Mutations in a minibinder against a Streptomyces nucleoside-triphosphatase

A tyrosine on a helix near the C terminus marks this site on the target, a nucleoside-triphosphatase from Streptomyces microflavus. Around it lie a histidine, several alanines and leucines, and neighbouring strands. The binder is a 63-residue minibinder with a short strand and four helices. All structures and effects on binding described here come from computation, not experiment.

Target sequence: MTRRLKPLLFTGPPGIGKSTAVRKVTDALELTGVHGLHSGEIRVEGKRQGFKLELVPSGESGVLASPDIEGDVRFGTLRPDGKRRLGLSLEFLEKVACPSLRAALPTAHLMVIDEIGPMQARSAVFRHLVEEIVASDVPLLASIALADEPWISGLRDSSDIAVIPLTLGNRDTVVEAASHYLRALLAPESSRP

Starting binder sequence: MRVSDDRRKFLLEQLNAVKDGTFDKEEYSKKLPYYSEDEVDKFEESFSKLDDSIIKAFKSLFE

Computed backbone of the complex, before any changes:
């Protein structure tokens, strides 16, 4: 008899290594059928110029936040005029990324989300997708922000989800443990030497 | 993908064995023979270093 695995989420403060942990664990699993959404910083000369999203395995990408984006929903450092520097665009997230992940859900072996964070959570489409994945039989490996937004904190505190807080002292050990444990749990029985 | 109950139960037992100081590397290797000796050592070492709250999170994956 088989059972679904609860989602496994890494949490912690910005810069603690949540994205690195998700990537390292995912790579160590050596699975086919991995579908995911990754966020990354856009940097020019070491300075953050925004955030982008990228789909796995297709590599399709788009902007999530940038100084060039207009609008009242803004993130990042506070400018002298009282506005935060980065404007949010949900266009790629809602029109491309979420539909792609939803379409993959019936056949995916693993879903990966980096990050369930305040910018992504502005999208009801994204929130509903995450809830669909959590309710599904597909394993989820994700990073989740320590943000206070009720939907994020509610998900982080859910009894249906396994959450591991990363620290500088434990993050390498957690990655090694999770990689080994999940690899043993998720690999097909017949493919083991 | 779904996980077999036999595999889940075995790995839960091995987590408990590491924390109890009764982990048997040869028994683990028999059940999961494709793992190198180094990988088995790292399973024991990594889980022995983690505090109980993190171990509880790994155990909760079966709930």
């Amino acid at each position: 008899m088989t059972r679904r695995l609860k989602p496994l989420l890494f949490t912690g403060p910005p810069g603690i290594g949540k994205s690195t942990a998700v990537r390292k664990v995912t790579d160590a699993l050596e699975l086919t059928g991995v579908h995911g959404l990754h966020s990354g910083e856009i940097r020019v000369e070491g300075k953050r110029q925004g955030f982008k999203l990228e789909l796995v395995p297709s590599g399709e990408s788009g902007v999530l936040a940038s100084p060039d984006i207009e609008g009242d929903v803004r993130f990042g450092t506070l400018r002298p005029d009282g506005k935060r520097r980065l404007g949010l665009s949900l266009e790629f997230l809602e029109k491309v990324a979420c539909p792609s992940l939803r379409a993959a859900l019936p056949t995916a072996h693993l879903m990966v989300i980096d990050e369930i964070g305040p910018m992504q959570a502005r999208s009801a489409v994204f929130r509903h997708l995450v809830e669909e994945i959590v309710a599904s039989d597909v394993p989820l490996l994700a990073s989740i922000a320590l943000a206070d937004e009720p939907w994020i904190s509610g998900l982080r505190d859910s009894s249906d989800i396994a959450v591991i807080p990363l620290t500088l002292g434990n993050r390498d050990t957690v990655v090694e443990a999770a990689s080994h444990y999940l690899r043993a749990l998720l690999a097909p029985e017949s493919s083991r030497p | 993908m779904r996980v077999s109950d036999d595999r889940r139960k075995f790995l839960l037992e091995q987590l408990n064995a590491v924390k109890d100081g009764t982990f048997d590397k040869e028994e683990y290797s028999k059940k999961l023979p494709y793992y190198s000796e180094d990988e088995v050592d790292k399973f024991e070492e990594s889980f022995s270093k983690l505090d109980d709250s993190i171990i509880k999170a790994f155990k909760s994956l079966f709930e």

Step 1 introduces Leu32Ile in a binder loop, where the leucine grazes target Ala184, and Phe62Leu in helix 4, where the phenylalanine rests on target Leu185. The pair is predicted to strengthen binding and is carried forward. Ile32 settles against target Ala184, Leu62 adds target Leu5, and binder Phe43 now reaches the central tyrosine, target Tyr181. The hydrophobic surfaces may fit more closely, though neither mutation can be credited alone.

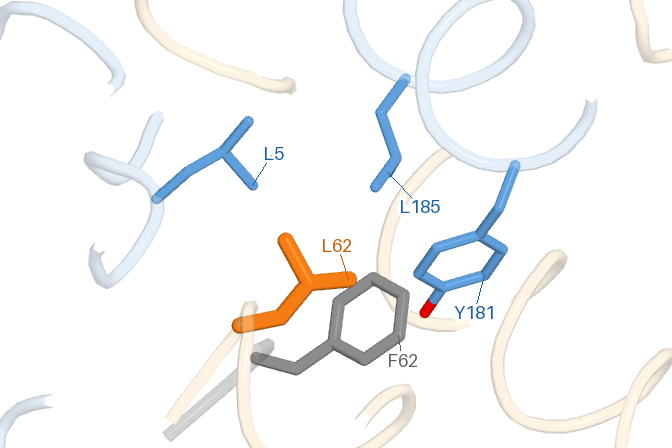
Phe62Leu is shown beside target Leu5, Tyr181 and Leu185, with the old side chain gray, the new one orange and target residues blue. Dashes in these pictures mark polar contacts in a single prediction; the text follows the consensus of the predictions, so the two can differ.

Step 2 combines Arg7Gly and Pro33Asp. Binder Arg7, in helix 1, hydrogen-bonds to the backbone of target Ala184 and Ala187 and forms a salt bridge with Glu189; loop residue Pro33 only brushes the target. Predicted binding weakens greatly, so the step 1 design stands. Neither new residue holds a steady contact, and glycine may also loosen the helix.

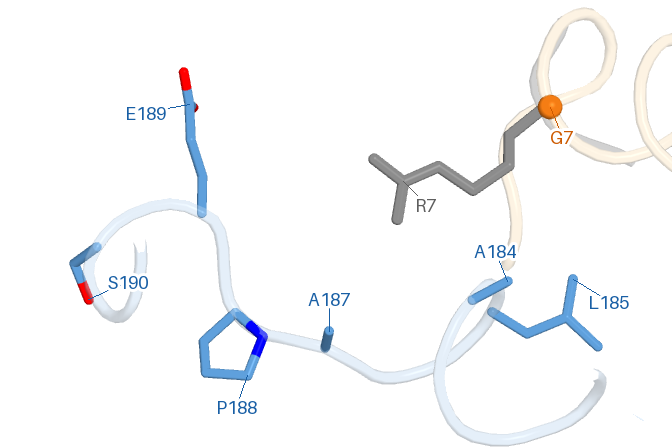
Arg7Gly is shown with target Ala184, Ala187 and Glu189.

Step 3 makes Tyr34Ser, at a loop position without steady contacts, and Phe58Gly in helix 4, whose ring lies against target Ile164, Ala177, Ala178 and Tyr181. The variant is predicted to bind far more weakly and is dropped. It cannot be placed reliably on the target, plausibly because removing the ring hollows out the hydrophobic centre of the interface.

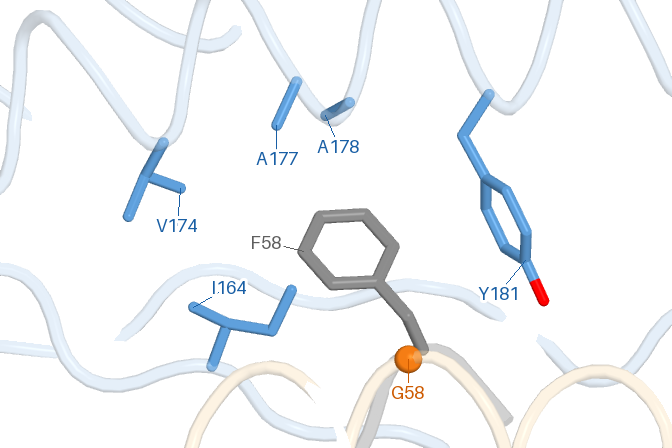
Phe58Gly is shown among target Ile164, Ala177, Ala178 and Tyr181.

Step 4 brings Arg7Leu, Phe47Leu and Ser60Tyr. Binder Arg7 has the polar contacts described above, Phe47 in helix 3 touches target Ala177 and Tyr181, and Ser60 in helix 4 hydrogen-bonds through its backbone to target Lys6. Together they are predicted to strengthen binding, and all three join the best design so far. Leu7 lies on target Leu185, and Leu47 retains target Tyr181. Tyr60 keeps the backbone bond, spreads over target Lys6, Ser159, Ile161 and Ala162, and hydrogen-bonds to the Ser159 backbone. That added surface could explain the gain, but its share is not isolated.

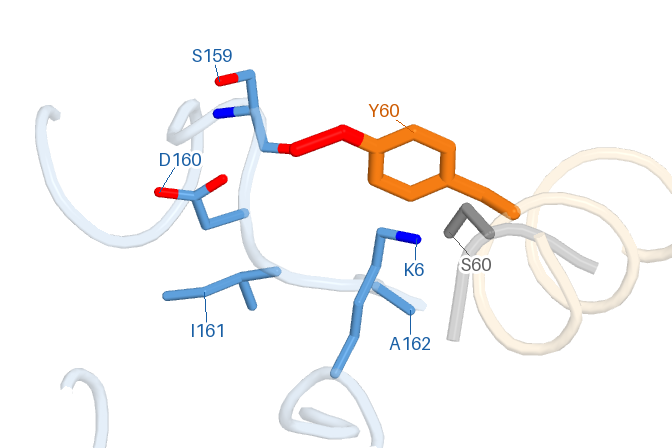
Ser60Tyr is shown with target Lys6, Ser159, Ile161 and Ala162.

Step 5 tries Leu7Arg, Arg8Gln and Leu61Ser. In helix 1, Leu7 touches target Leu185 and Arg8 lies against the like-charged target Arg3; in helix 4, Leu61 nestles among target Leu5, Leu8 and Ala162. A large predicted weakening rules the set out. Arg7 regains its salt bridge, Gln8 makes little contact, and Ser61 hydrogen-bonds to target Lys6 and Tyr181. These polar bonds probably cannot replace a leucine in a hydrophobic pocket, although the other mutations may contribute.

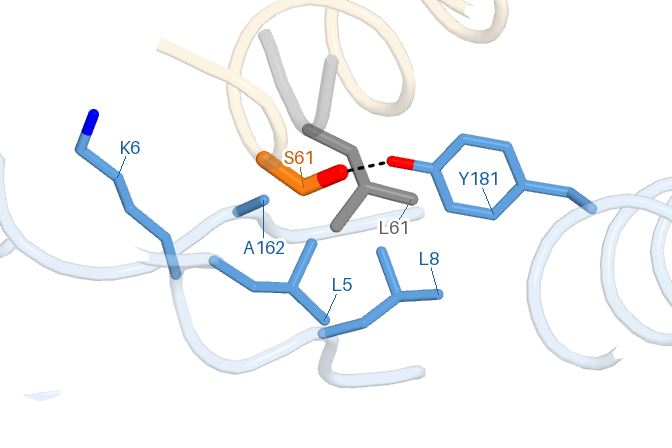
Leu61Ser is shown with target Leu5, Lys6, Leu8, Ala162 and Tyr181.

Step 6 combines Ser4Ala, Tyr35Gln and Leu61Glu. Binder Ser4, on the strand, hardly meets the target, while Leu61 fills its pocket. Loop residue Tyr35 leans on target His180 and Arg183 and hydrogen-bonds to the backbone of His180 and Ala184. Binding is predicted to weaken sharply, and the mutations are discarded. No dependable arrangement of the complex emerges; a charge in the pocket and the loss of the tyrosine are both plausible causes.

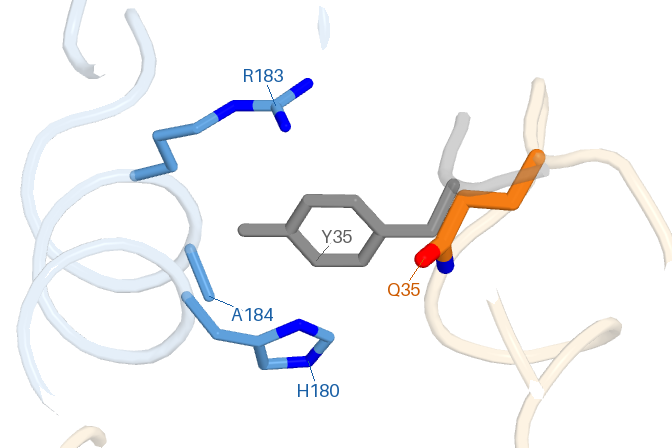
Tyr35Gln is shown near target His180, Arg183 and Ala184, with the variant laid onto the earlier design's pose.

Step 7 introduces Met1His, Leu15Met and Ile54Val. The binder's terminal Met1 contacts target Asp137, Pro139 and Leu186, Leu15 in helix 1 touches target Tyr181, and Ile54 in helix 4 meets target Ile164 and Pro165. Predicted binding is essentially unchanged, and the step 4 design stays. His1 adds a hydrogen bond to the target Leu185 backbone, Met15 keeps its partner, and Val54 loses target Pro165. Most of the packing survives, which may explain the tolerance.

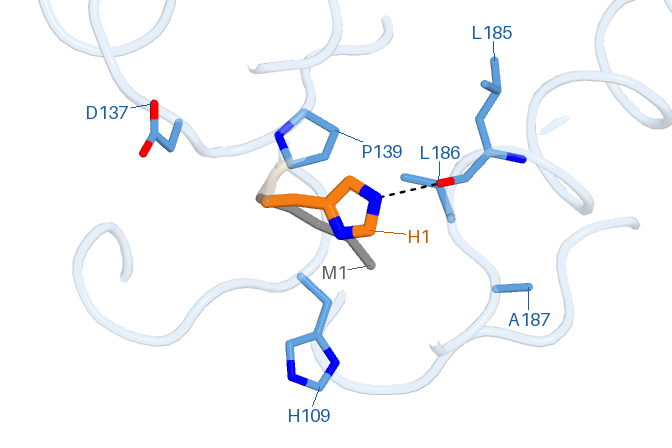
Met1His is shown with target Asp137, Pro139, Leu185 and Leu186.

Step 8 pairs Leu7Arg with Tyr34Ser. Binder Leu7 sits on target Leu185, and Tyr34 in this design lies along target Arg192 and Pro193. The pair is predicted to weaken binding and is not kept. Arg7 bonds to target Ala184 and Glu189 again, but Ser34 only skims Arg183 of the target, and binder Pro33 leaves target Pro193. The lost packing seems to outweigh the restored salt bridge.

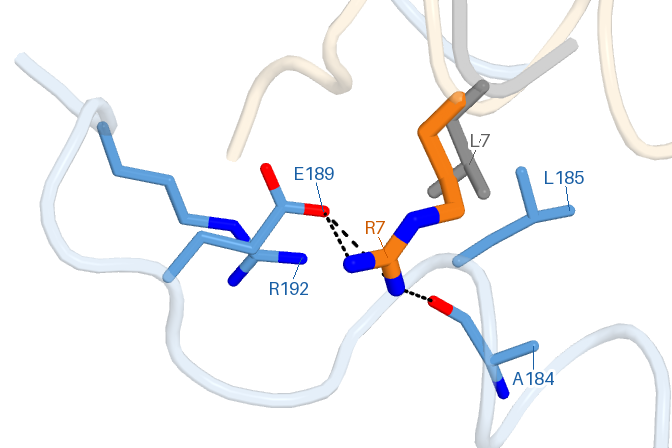
Leu7Arg is shown with target Ala184, Leu185, Glu189 and Arg192.

Step 9 makes Phe43Gln, Ala57Leu and Leu62Ala. Phe43 in helix 3 spans target His180 and Tyr181, while Ala57 and Leu62 in helix 4 touch target Ile164 and Tyr181, respectively. Modelled binding is much weaker, and the set is rejected. Gln43 hydrogen-bonds to target His180 but leaves Tyr181, Leu57 keeps its partner, and Ala62 makes only faint contact. Uncovering the target tyrosine at two positions is the likely cost.

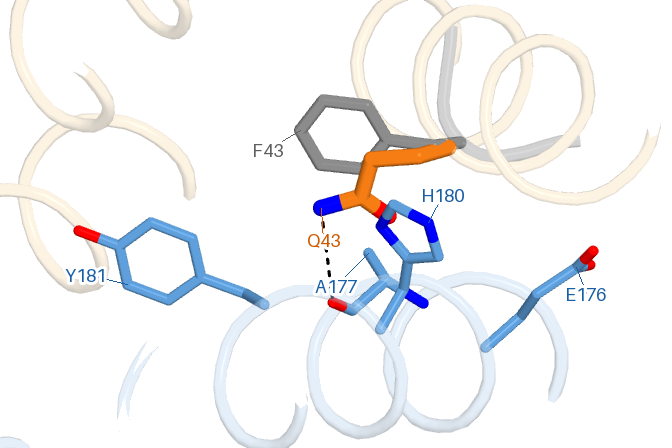
Phe43Gln is shown with target Glu176, Ala177, His180 and Tyr181.

Step 10 joins Ser4Ala, at the lightly engaged strand position, to Leu50Phe, in a loop where the leucine touches target Thr173. This is predicted to weaken binding, and neither is retained. Ala4 changes little. Phe50 extends to target Val174 and Ala177, yet binder Leu15 loses target Tyr181 and binder Ile54 loses target Ile164. The larger ring may nudge the binder out of position.

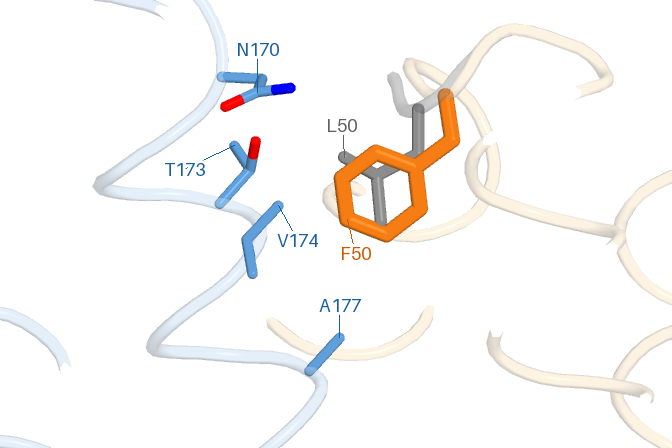
Leu50Phe is shown with target Thr173, Val174 and Ala177.

Step 11 tries Leu15Glu, Tyr28Phe and Ala57Trp. Binder Leu15 touches target Tyr181, Tyr28 in helix 2 hydrogen-bonds to and rests on target His180, and Ala57 meets target Ile164. Predicted binding falls steeply, and the variant is set aside. Glu15 hydrogen-bonds to target Tyr181 and Trp57 covers target Ala162 to Ile164, while Phe28 has no steady partner. Burying a charge, losing a hydroxyl or crowding the target strand could each offset the new contacts.

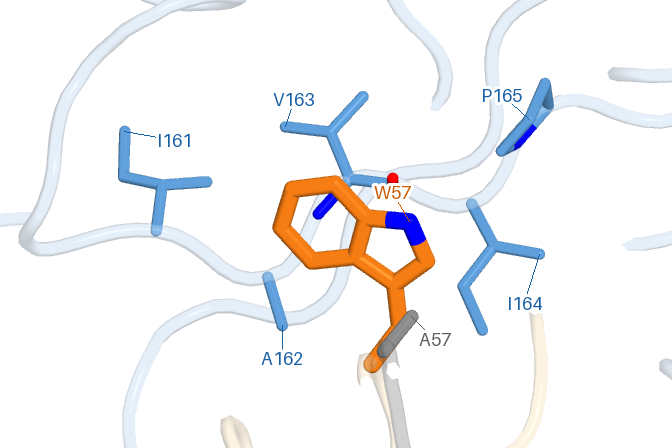
Ala57Trp is shown along target Ala162, Val163 and Ile164.

Step 12 makes Phe43Ala and Leu50Ser, replacing the ring on target His180 and Tyr181 and the leucine on target Thr173. The pair is predicted to weaken binding greatly and is dropped. Ala43 retains only target His180, Ser50 scarcely reaches its partner, and binder Leu15 also comes off target Tyr181. The smaller side chains probably leave the target helix poorly covered.

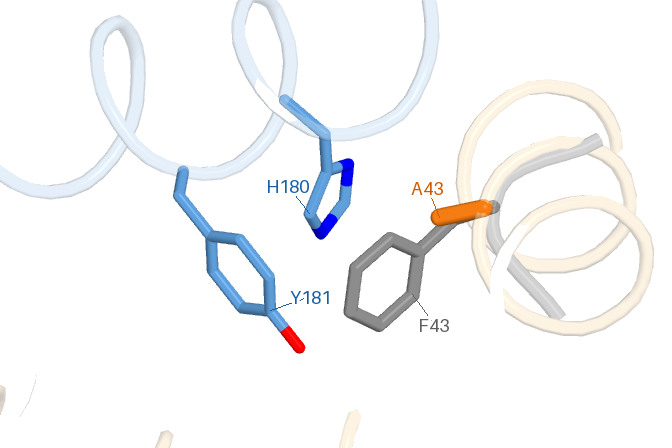
Phe43Ala is shown with target His180 and Tyr181.

Step 13 combines Lys31Ala in helix 2, where the lysine grazes target Pro193, with Phe43Thr, again replacing the ring on target His180 and Tyr181. Far weaker binding is predicted, leaving the best design so far in place. Thr43 hydrogen-bonds to target His180, but both it and binder Leu15 lose target Tyr181. Since Lys31 contributes little contact, the missing ring is the likelier cause, consistent with steps 9 and 12.

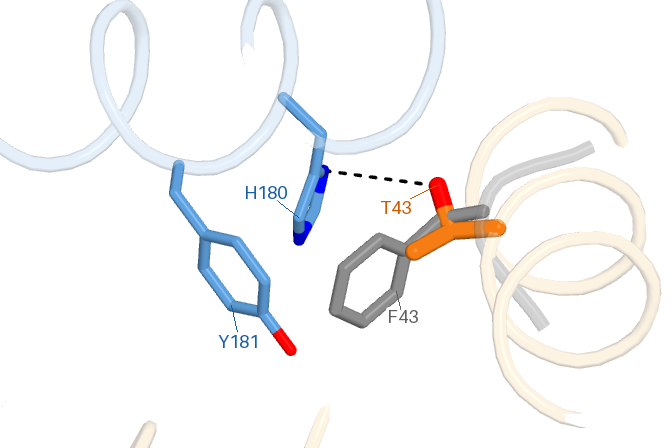
Phe43Thr is shown with target His180 and Tyr181.

Step 14 introduces Arg2Met, Leu7Met and Tyr28Ile. Arg2, on the binder strand, lies against target Thr2 and Arg3 and forms a salt bridge with Asp137; binder Leu7 and Tyr28 engage target Leu185 and His180, respectively. The set is rejected, with binding predicted to weaken severely. Met2 touches target Thr2 and Arg4 without the salt bridge, Met7 adds target Ala184, and Ile28 holds no lasting contact. The lost polar bonds may be responsible.

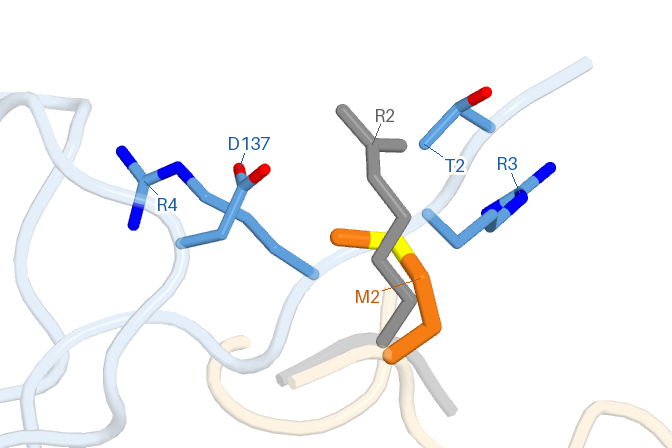
Arg2Met is shown with target Thr2, Arg3, Arg4 and Asp137.

Step 15 pairs Ser46Gly in helix 3, where the serine touches target Glu176, with Leu61Pro in the pocket of target Leu5, Leu8 and Ala162. Predicted binding weakens, and neither is adopted. Gly46 makes little contact, Pro61 trades target Leu8 for Lys6, and binder Glu39 loses its salt bridge to target Arg183. Proline probably fills the pocket less well, and both new residues can destabilize helices.

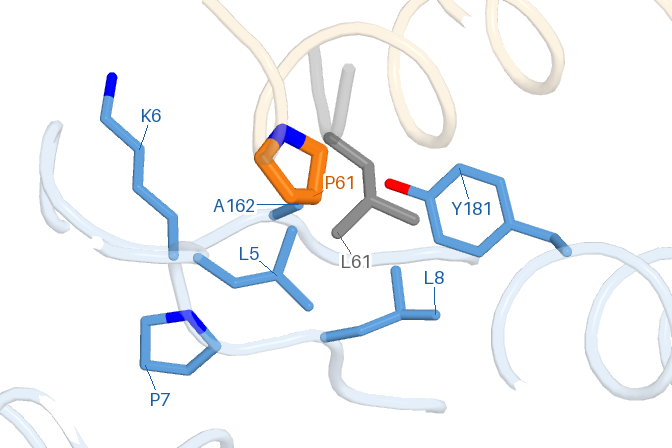
Leu61Pro is shown with target Leu5, Lys6, Leu8 and Ala162.

The best design overall is that of step 4, carrying Arg7Leu, Leu32Ile, Phe47Leu, Ser60Tyr and Phe62Leu. It is predicted to bind far more strongly than the start, and its interface is modelled with confidence.

Final binder sequence: MRVSDDLRKFLLEQLNAVKDGTFDKEEYSKKIPYYSEDEVDKFEESLSKLDDSIIKAFKYLLE

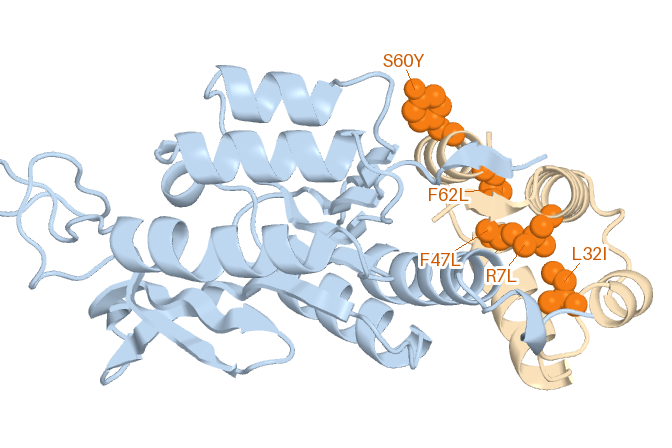
The final complex is shown with the target pale blue, the binder pale orange and side chains that differ from the start as orange spheres.

The predictions favor a hydrophobic enclosure around target Tyr181, built from aromatic Phe43 and Phe58 and leucines at binder positions 11, 15, 47 and 62. Beside it, they favor binder Leu61 in the pocket of target Leu5, Leu8 and Ala162, Tyr60 reaching target Ser159, and Leu7 on target Leu185. Polar bonds appear useful at the rim, where binder Tyr28 and Tyr35 engage target His180 and binder Arg2 pairs with target Asp137. Because mutations come in groups, these individual preferences are inferences. The predictions disfavor small or polar replacements at binder positions 43, 58 and 61, charges in hydrophobic contacts, glycine or proline in the contacting helices, and extra bulk at positions 50 and 57, even when such changes bring new contacts.